# Designing a minibinder for a ribonuclease P protein

The target, the ribonuclease P protein component from Peptoniphilaceae: MQEEEKVEKYFQRKLNIKDCYLKKNRDFQRVYSKKRTDGNKTFTLFYKKNGLDYKRVGFVITKKVAKAVWRNKIKRRLREIYRANFDVLKDGYDYVFVVKNQAIELEYKDLEKSFLHLAKRFEKNGKNSKVVN

The starting binder, 88 residues long: MSLSEKINELWDKTEGMSPKEIQEEMSKFAKENNLPSDFIESVQFVDENGNEDFSREAAMAMLYFSAFGKLPPMFEYFDGDDDEEEEQ

A model of the two together, with the target as the first chain:
Amino acid sequence: MQEEEKVEKYFQRKLNIKDCYLKKNRDFQRVYSKKRTDGNKTFTLFYKKNGLDYKRVGFVITKKVAKAVWRNKIKRRLREIYRANFDVLKDGYDYVFVVKNQAIELEYKDLEKSFLHLAKRFEKNGKNSKVVN
Amino acid sequence: MSLSEKINELWDKTEGMSPKEIQEEMSKFAKENNLPSDFIESVQFVDENGNEDFSREAAMAMLYFSAFGKLPPMFEYFDGDDDEEEEQ
Repeated sequence: MQEEEKVEKYFQRKLNIKDCYLKKNRDFQRVYSKKRTDGNKTFTLFYKKNGLDYKRVGFVITKKVAKAVWRNKIKRRLREIYRANFDVLKDGYDYVFVVKNQAIELEYKDLEKSFLHLAKRFEKNGKNSKVVN
Repeated sequence: MSLSEKINELWDKTEGMSPKEIQEEMSKFAKENNLPSDFIESVQFVDENGNEDFSREAAMAMLYFSAFGKLPPMFEYFDGDDDEEEEQ
């Protein structure tokens, strides 16, 4: 219930979910350069504080992962997973998910479970280790 | 052979290797080409099953960034509007 209202607030402020993606090569490079990482068998996650009041996500896949049809399929699945679970990642960060080869073979539910595993682990770390006061 | 071609060969060579073998190959490559190798620790993880892993994909991204300041050509990124990206 409350999660749906939070997403609607972003749209009411004319913040489109498209604005919550990294779009430029330079934005990806800046996240990489911080070397702040986590990972699991499906993804490696790079992250960086962005100074905004919202989050941005970028996905990176290899061109040699599969045929173009399968690359488009995984792109669509990842966009849907991000949209469906938008509130799991905390705002104020840029995230880059580097997709491993193993992701091609996963069913949608397992791909989503792996995304959530990593996103929730990052959220837990942020609450536990980000107290720098 | 150009550094770009060497990196392509490294990517192809490391496919199917064990995590330890990949780590050794990429560390060797970085040293031989005077590139930073401190990314090695940044791409080592313990996965959800407790197994140690080394992210070949993340290592390649960091290695290529160190050499060229951009994403590797064997990778692509996408956003919510990438449906028209079929024409590369």

The site includes a target strand (Phe59 to Thr62), an aromatic patch (Phe28, Tyr32) and a basic helix (Arg71, Lys75, Arg79). The binder pairs its third strand with that target strand and rests its fourth helix against the patch.

All structures and outcomes here are computed, not measured. Each candidate is compared with the reference, the best design so far. Changed residues belong to the binder, and the partners they contact belong to the target.

## Candidate 1

What does Glu48→Met + Lys70→Phe + Leu71→Asn + Tyr77→Arg do? Loop residue Glu48 hydrogen-bonds to the target's Lys41 backbone, and Lys70 grazes Asn25 and Gln29. Leu71 and strand residue Tyr77 both rest on target Phe28.

Prediction: It scores far below the starting design, which remains the reference. The model cannot place it reliably. Putting polar groups against the aromatic patch may be costly, though no change is isolated.

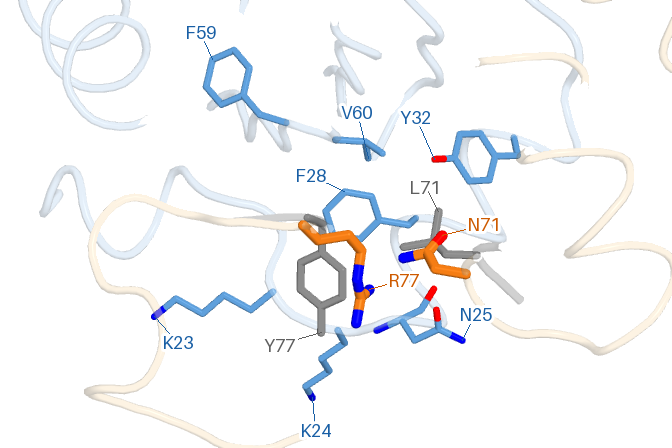
Tyr77→Arg and Leu71→Asn near target Phe28 and Tyr32, with old side chains gray, new ones orange and target residues blue. The close-ups each come from a single predicted structure, whose polar contacts are dashed; some don't hold up in repeat predictions, and the text doesn't count them.

## Candidate 2

How does Asp79→Tyr + Asp81→Glu + Glu84→Asp fare? In the binder's tail, Asp79 and Asp81 both form salt bridges with target Lys23, while Glu84 has no lasting partner.

Prediction: The trio is predicted to boost binding and becomes the reference. Tyr79 lies against target Lys23, Lys24 and Phe28 and hydrogen-bonds to Asn25, while Glu81 reaches Arg83. The ring may cover surface that a short acid leaves exposed.

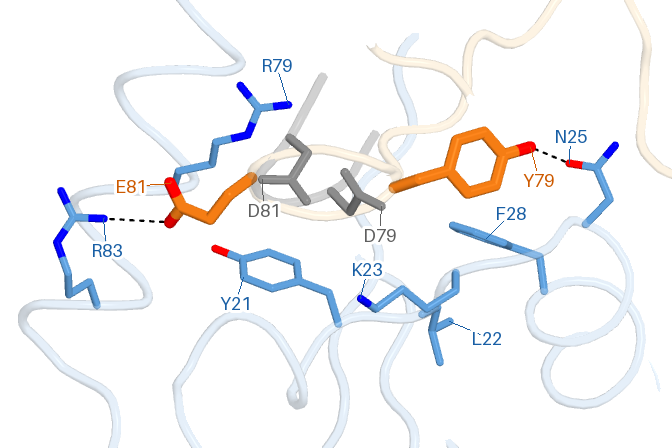
Asp79→Tyr and Asp81→Glu with target Lys23, Asn25, Phe28 and Arg83.

## Candidate 3

What follows from Phe45→Tyr + Ala61→Ile + Glu76→Val? Phe45, in the first strand, touches target Asp38 and Gly39, and helical Ala61 touches Tyr32. Glu76, in the third strand, forms salt bridges with Arg71 and Lys75.

Prediction: It scores level with the reference and is set aside. Tyr45 hydrogen-bonds to target Lys100 and the Asn40 backbone, and Ile61 reaches Val98, but Val76 gives up both salt bridges. These new contacts bring no net benefit here.

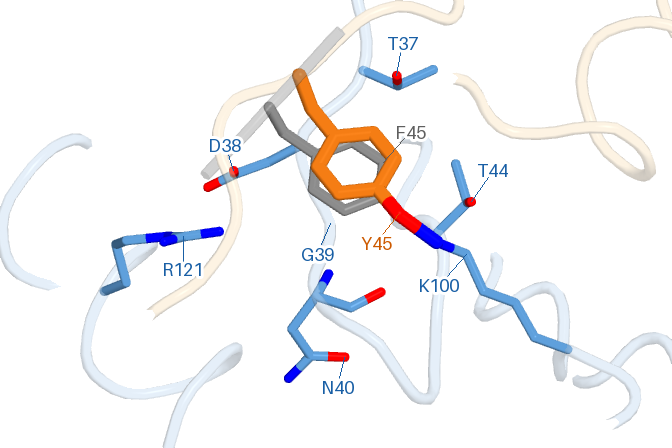
Phe45→Tyr beside target Gly39, Asn40 and Lys100.

## Candidate 4

What about Glu48→Ser + Glu57→Tyr + Met74→Asn? Glu48 meets target Asn40, Lys41 and His117, helical Glu57 lies against Val98 and Lys100, and loop residue Met74 bonds backbone to backbone with Lys63.

Prediction: By the model, it is much less likely to bind, so the reference stands. No dependable pose emerges. Removing two acids facing lysines is one possible cause.

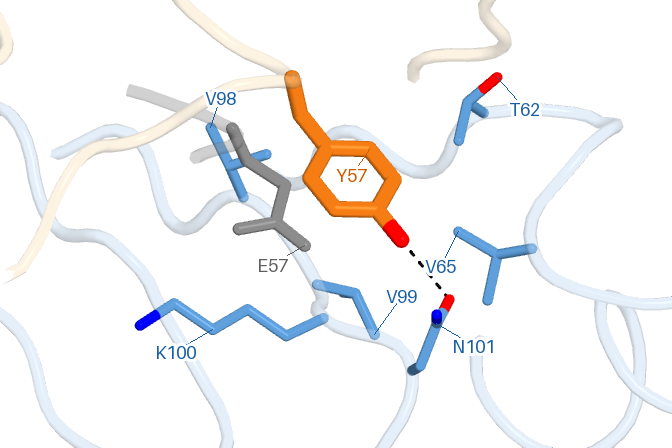
Glu57→Tyr near target Val98, Lys100 and Asn101.

## Candidate 5

Where does Phe45→Tyr + Glu76→Val + Phe78→Ile land? Phe45 and Glu76 sit as in candidate 3. Phe78 pairs with the target's Phe59 backbone and nestles among Phe59, Ile61, Lys75 and Leu78.

Prediction: Binding is predicted to stay about the same, and the reference is retained. Val76 and Ile78 preserve the strand pairing, as suits β-branched residues, but Ile78 no longer reaches target Leu78.

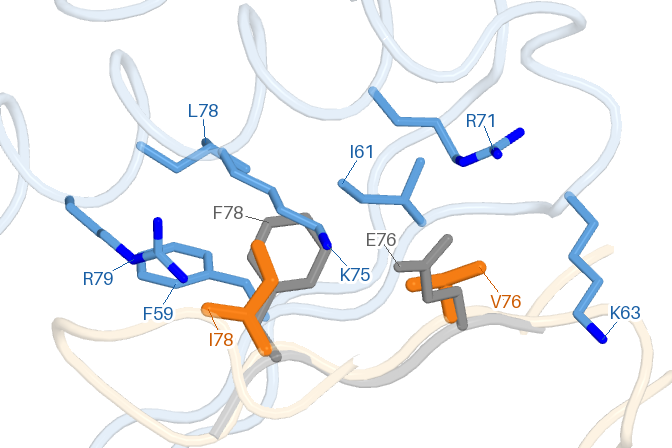
Phe78→Ile and Glu76→Val against target Phe59, Ile61, Arg71 and Lys75.

## Candidate 6

What is the effect of Glu48→Thr + Phe65→Gln + Gly80→Gln + Glu81→Asp? Glu48 holds the target's Lys41 backbone, and helical Phe65 covers Gln29 and Ser33. Gly80's backbone bonds to Arg79, and Glu81 pairs with Arg83.

Prediction: The set is predicted to diminish binding and is dropped. Thr48 keeps only target His117, Gln65 keeps only Gln29, Gln80 loses the backbone bond, and Asp81 has no stable partner. Several small losses probably add up.

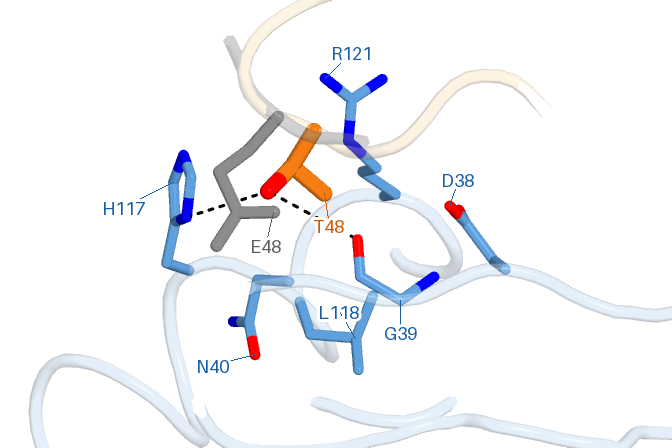
Glu48→Thr near target Asn40 and His117, with the old binder overlaid on the new pose.

## Candidate 7

How does Ser42→Ala + Glu57→Lys + Glu76→Gln compare? Ser42, in the third helix, bonds through its backbone to target Thr37. Glu57 faces Lys100, and Glu76 faces Arg71 and Lys75.

Prediction: It falls far below the reference in score and is discarded. The model finds no trustworthy placement. Lys57 may repel target Lys100, though the other changes could contribute.

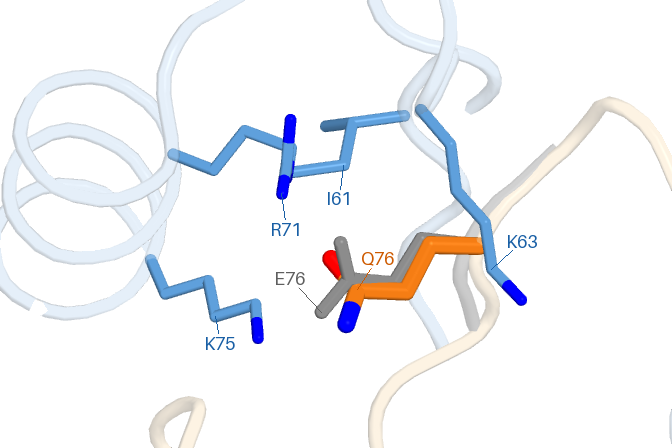
Glu76→Gln beside target Lys63, Arg71 and Lys75.

## Candidate 8

What does Phe45→Tyr + Ala61→Ile + Phe65→Leu + Phe78→Ile do? The old residues touch target Gly39, Tyr32, Gln29 and Phe59, respectively, among others.

Prediction: This candidate is more likely to bind, by the model, and all four changes carry forward. Ile61, Leu65 and the binder's unchanged Met62 now gather around target Tyr32, while Tyr45 bonds to Asn40 and Lys100. Closer nonpolar packing may explain the gain. Only Leu65 is new to the series, but the combination is also new, so credit stays shared.

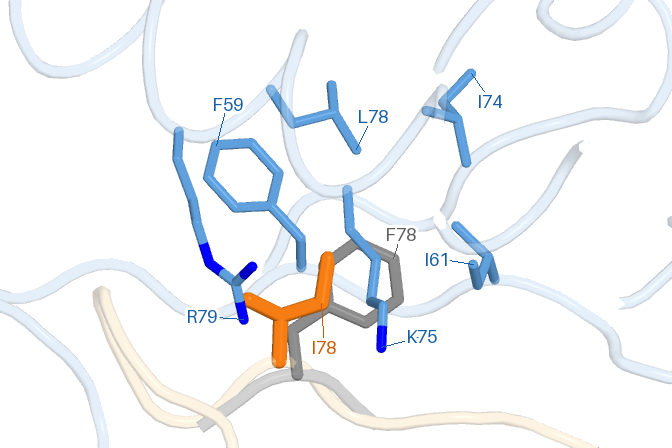
Phe78→Ile among target Phe59, Ile61, Lys75 and Leu78.

## Candidate 9

What happens with Leu71→Pro alone? This loop leucine spreads over target Asn25, Phe28, Gln29 and Tyr32.

Prediction: It scores above the reference and replaces it. Pro71 touches only target Asn25, but binder Gly69 now hydrogen-bonds to Gln29, and binder Tyr77 to Tyr32. Proline may stiffen the loop in a shape that positions its neighbors well.

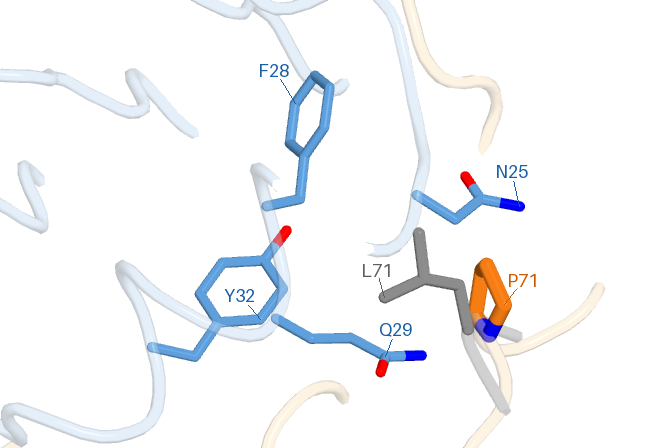
Leu71→Pro near target Asn25, Phe28, Gln29 and Tyr32.

## Candidate 10

And Gly80→Thr alone? This glycine in the tail hydrogen-bonds to target Arg79 through its backbone.

Prediction: Threonine is predicted to diminish binding sharply, so glycine stays. The bond to Arg79 disappears, as do those from binder Tyr79 to target Asn25 and from binder Glu81 to Tyr21. The tail probably needs a bend or close approach that glycine allows.

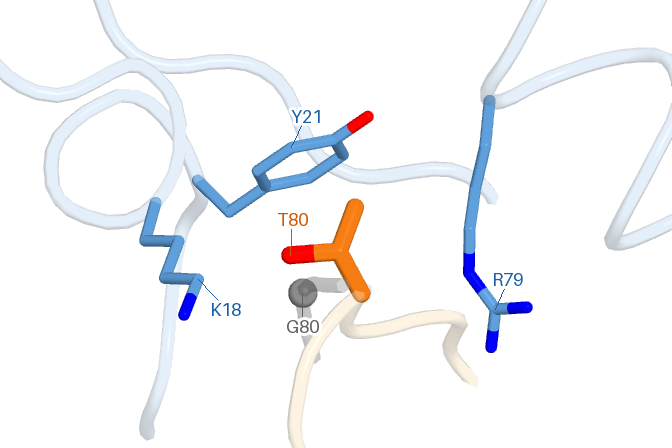
Gly80→Thr near target Lys18, Tyr21 and Arg79.

## Candidate 11

What comes of Gln23→Lys? This residue in the binder's second helix has no regular contact with the target.

Prediction: The model makes it more likely to bind, and it becomes the reference. Binder Lys23 also stays clear of the target. Binder Met62 regains contact with target Tyr32, but the contacts offer no direct explanation.

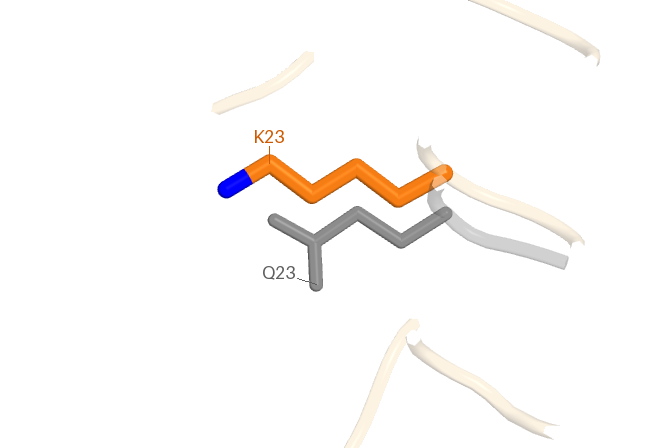
Gln23→Lys, with no target residue close enough to draw.

## Candidate 12

How does Val43→Leu + Pro73→Gly + Glu76→Lys + Tyr77→Glu fare? Helical Val43 brushes target Thr37, and loop residue Pro73 brushes Lys63. Glu76 pairs with Arg71 and Lys75, while Tyr77 covers Phe28, Tyr32 and Val60.

Prediction: It scores below the reference and is not kept. Leu43 settles against target Thr37, but Lys76 brings positive charge to a basic surface. Glu77 hydrogen-bonds to Asn25 and Tyr32 while losing the packing on Tyr32 and Val60. Either strand change could plausibly hurt.

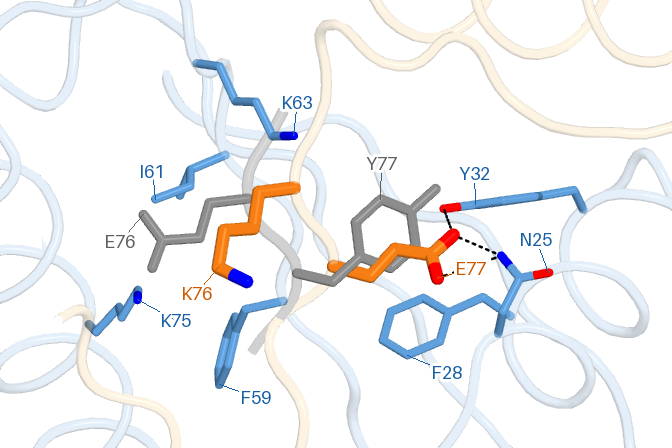
Glu76→Lys and Tyr77→Glu with target Phe28, Tyr32, Lys63 and Lys75.

## Candidate 13

What does Leu65→Ile do? In the reference, this fourth-helix leucine leans on target Gln29.

Prediction: The score is essentially unchanged, and leucine remains. Ile65 leans on target Tyr32 instead, apparently trading one contact for a comparable one.

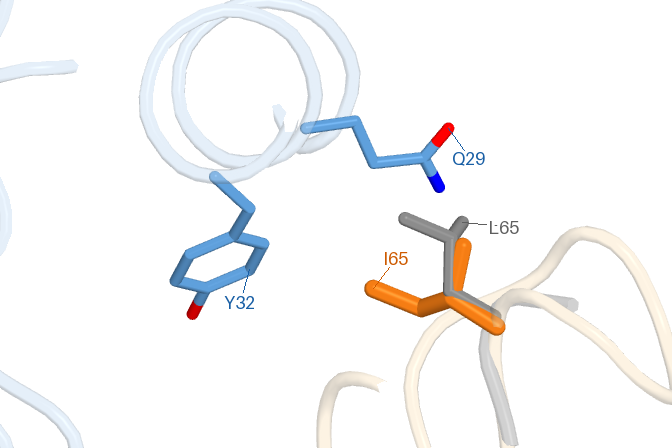
Leu65→Ile beside target Gln29 and Tyr32.

## Candidate 14

What about Glu76→Val by itself? Glu76 pairs with the target's Ile61 backbone and forms salt bridges with Arg71 and Lys75.

Prediction: Valine is predicted to boost binding and joins the reference. The salt bridges go, while the backbone pairing and contact with target Lys63 persist. Valine's preference for strands may outweigh exposed charge pairs. Candidates 3 and 5 include it without a gain, so its benefit may depend on context.

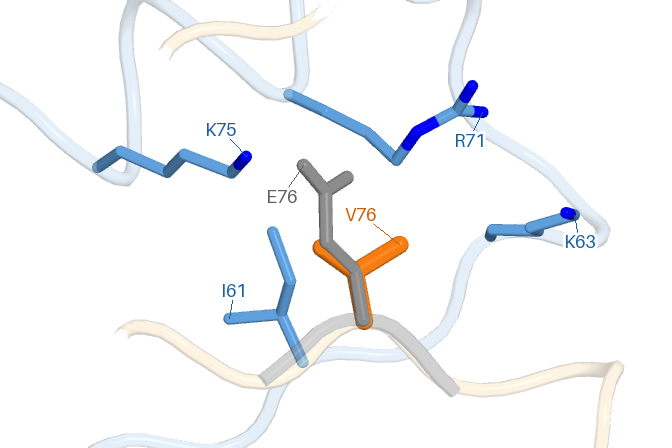
Glu76→Val against target Ile61, Lys63, Arg71 and Lys75.

## Candidate 15

What follows from Trp11→Asp + Ile61→Phe + Asp84→Tyr + Glu87→Asp? Trp11, in the first helix, rests on target Thr62, and Ile61 on Tyr32 and Val98. Asp84 now forms salt bridges with Arg76 and Arg79, and Glu87 touches Val69.

Prediction: It is far less likely to bind, by the model, and the reference holds. Asp11 shifts to target Lys64 and Phe61 to Val60, while Tyr84 and Asp87 lose their partners. Both poorer packing and lost charge pairs may contribute.

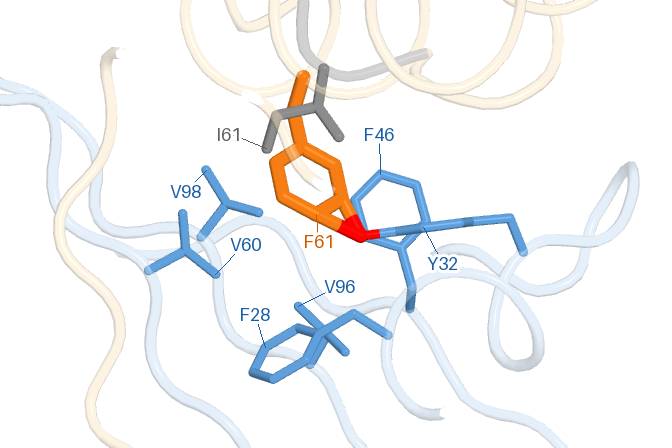
Ile61→Phe among target Tyr32, Val60 and Val98.

## Candidate 16

Where does Ile61→Ala + Met74→Leu + Glu81→Asp + Asp84→Glu land? Ile61 spans target Tyr32 and Val98, and Met74 bonds to the Lys63 backbone. Glu81 engages Ile17, Lys18, Tyr21, Arg79 and Arg83, and Asp84 holds Arg76 and Arg79.

Prediction: A large drop puts its score below the reference, which stays. Leu74 adds contacts, but Ala61 hardly reaches target Tyr32, Asp81 keeps only Arg83, and Glu84 detaches. Both acid swaps preserve charge, suggesting that length matters too.

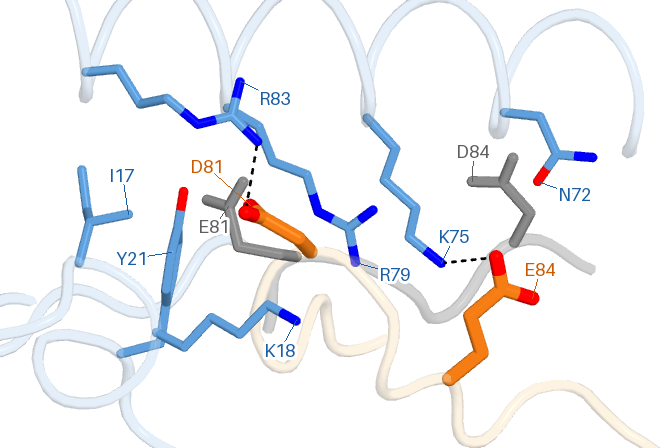
Glu81→Asp and Asp84→Glu near target Tyr21, Asn72, Arg79 and Arg83.

## Candidate 17

How does Glu48→Arg + Val76→Ile + Glu81→Ala + Asp84→Glu compare? Glu48 bonds to the target's Lys41 backbone, Val76 touches Lys63, and Glu81 and Asp84 pair with target arginines.

Prediction: These changes are predicted to diminish binding and are left behind. Ile76 adds packing on target Ile61 and Arg71, but Arg48 loses the Lys41 bond, and neither Ala81 nor Glu84 forms a salt bridge. Those losses likely dominate.

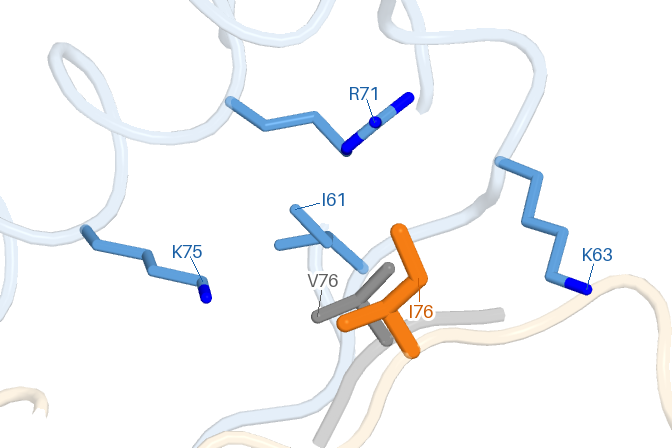
Val76→Ile with target Ile61, Lys63, Arg71 and Lys75.

## Candidate 18

What is the effect of Asp12→Leu + Glu48→Arg + Tyr77→Phe + Glu81→Arg? Helical Asp12 has no consistent partner. Glu48 bonds to target Lys41, Tyr77 to Tyr32, and Glu81 to Tyr21 and Arg83.

Prediction: It scores far below the reference and is dropped. Phe77 keeps target Phe28 and Val60 but lacks the hydroxyl for Tyr32, and both new arginines only skim the target. Charge reversal against a basic surface is a likely cause.

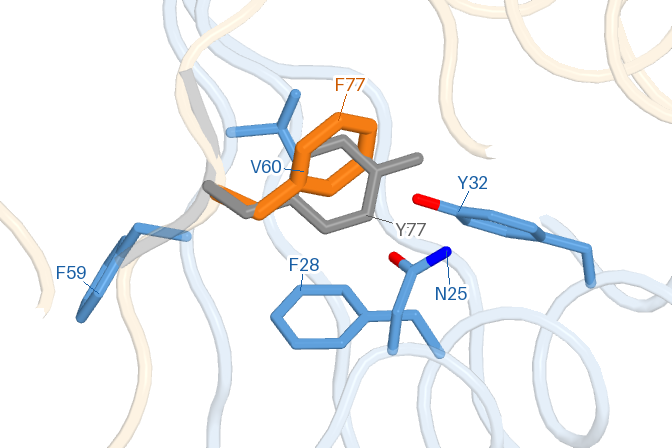
Tyr77→Phe against target Phe28, Tyr32 and Val60.

## What this target wants

The best design is candidate 14, which accumulates the changes from candidates 2, 8, 9, 11 and 14. It scores far above the start, with a confidently predicted interface.

Its sequence: MSLSEKINELWDKTEGMSPKEIKEEMSKFAKENNLPSDFIESVQYVDENGNEDFSREAAMIMLYLSAFGKPPPMFVYIYGEDDDEEEQ

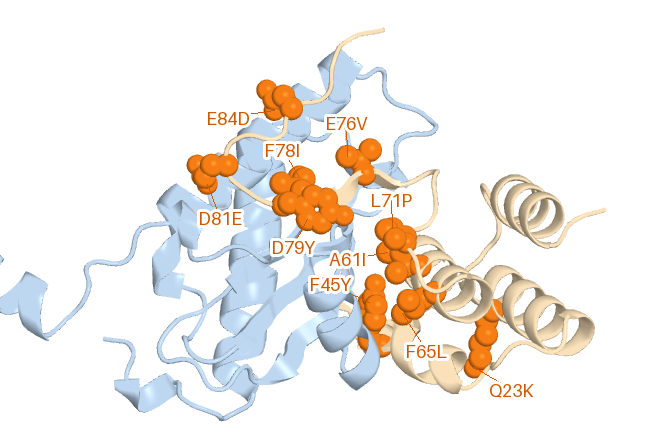
The final complex, with the target pale blue, the binder pale orange and side chains that differ from the start shown as orange spheres.

The predictions favor a binder strand paired with target Phe59, Ile61 and Lys63, carrying Val76 and a hydrophobic residue at 78. Around target Phe28 and Tyr32, they favor binder Tyr77 and Tyr79, with medium-sized nonpolar side chains at 61, 62 and 65. Binder Tyr45 adds hydrogen bonds to target Thr44 and Lys100.

Backbone shape appears to matter, with proline preferred at binder position 71 and glycine at 80. Lysine is favored at binder position 23, for reasons the contacts leave unclear.

The predictions also favor keeping binder Glu48, Glu57, Glu81 and Asp84 against this basic target, although that evidence comes from grouped changes. They argue against positive charges facing the target's lysines and arginines, charged replacements for Tyr77, threonine at 80, and treating aspartate and glutamate as interchangeable in the tail.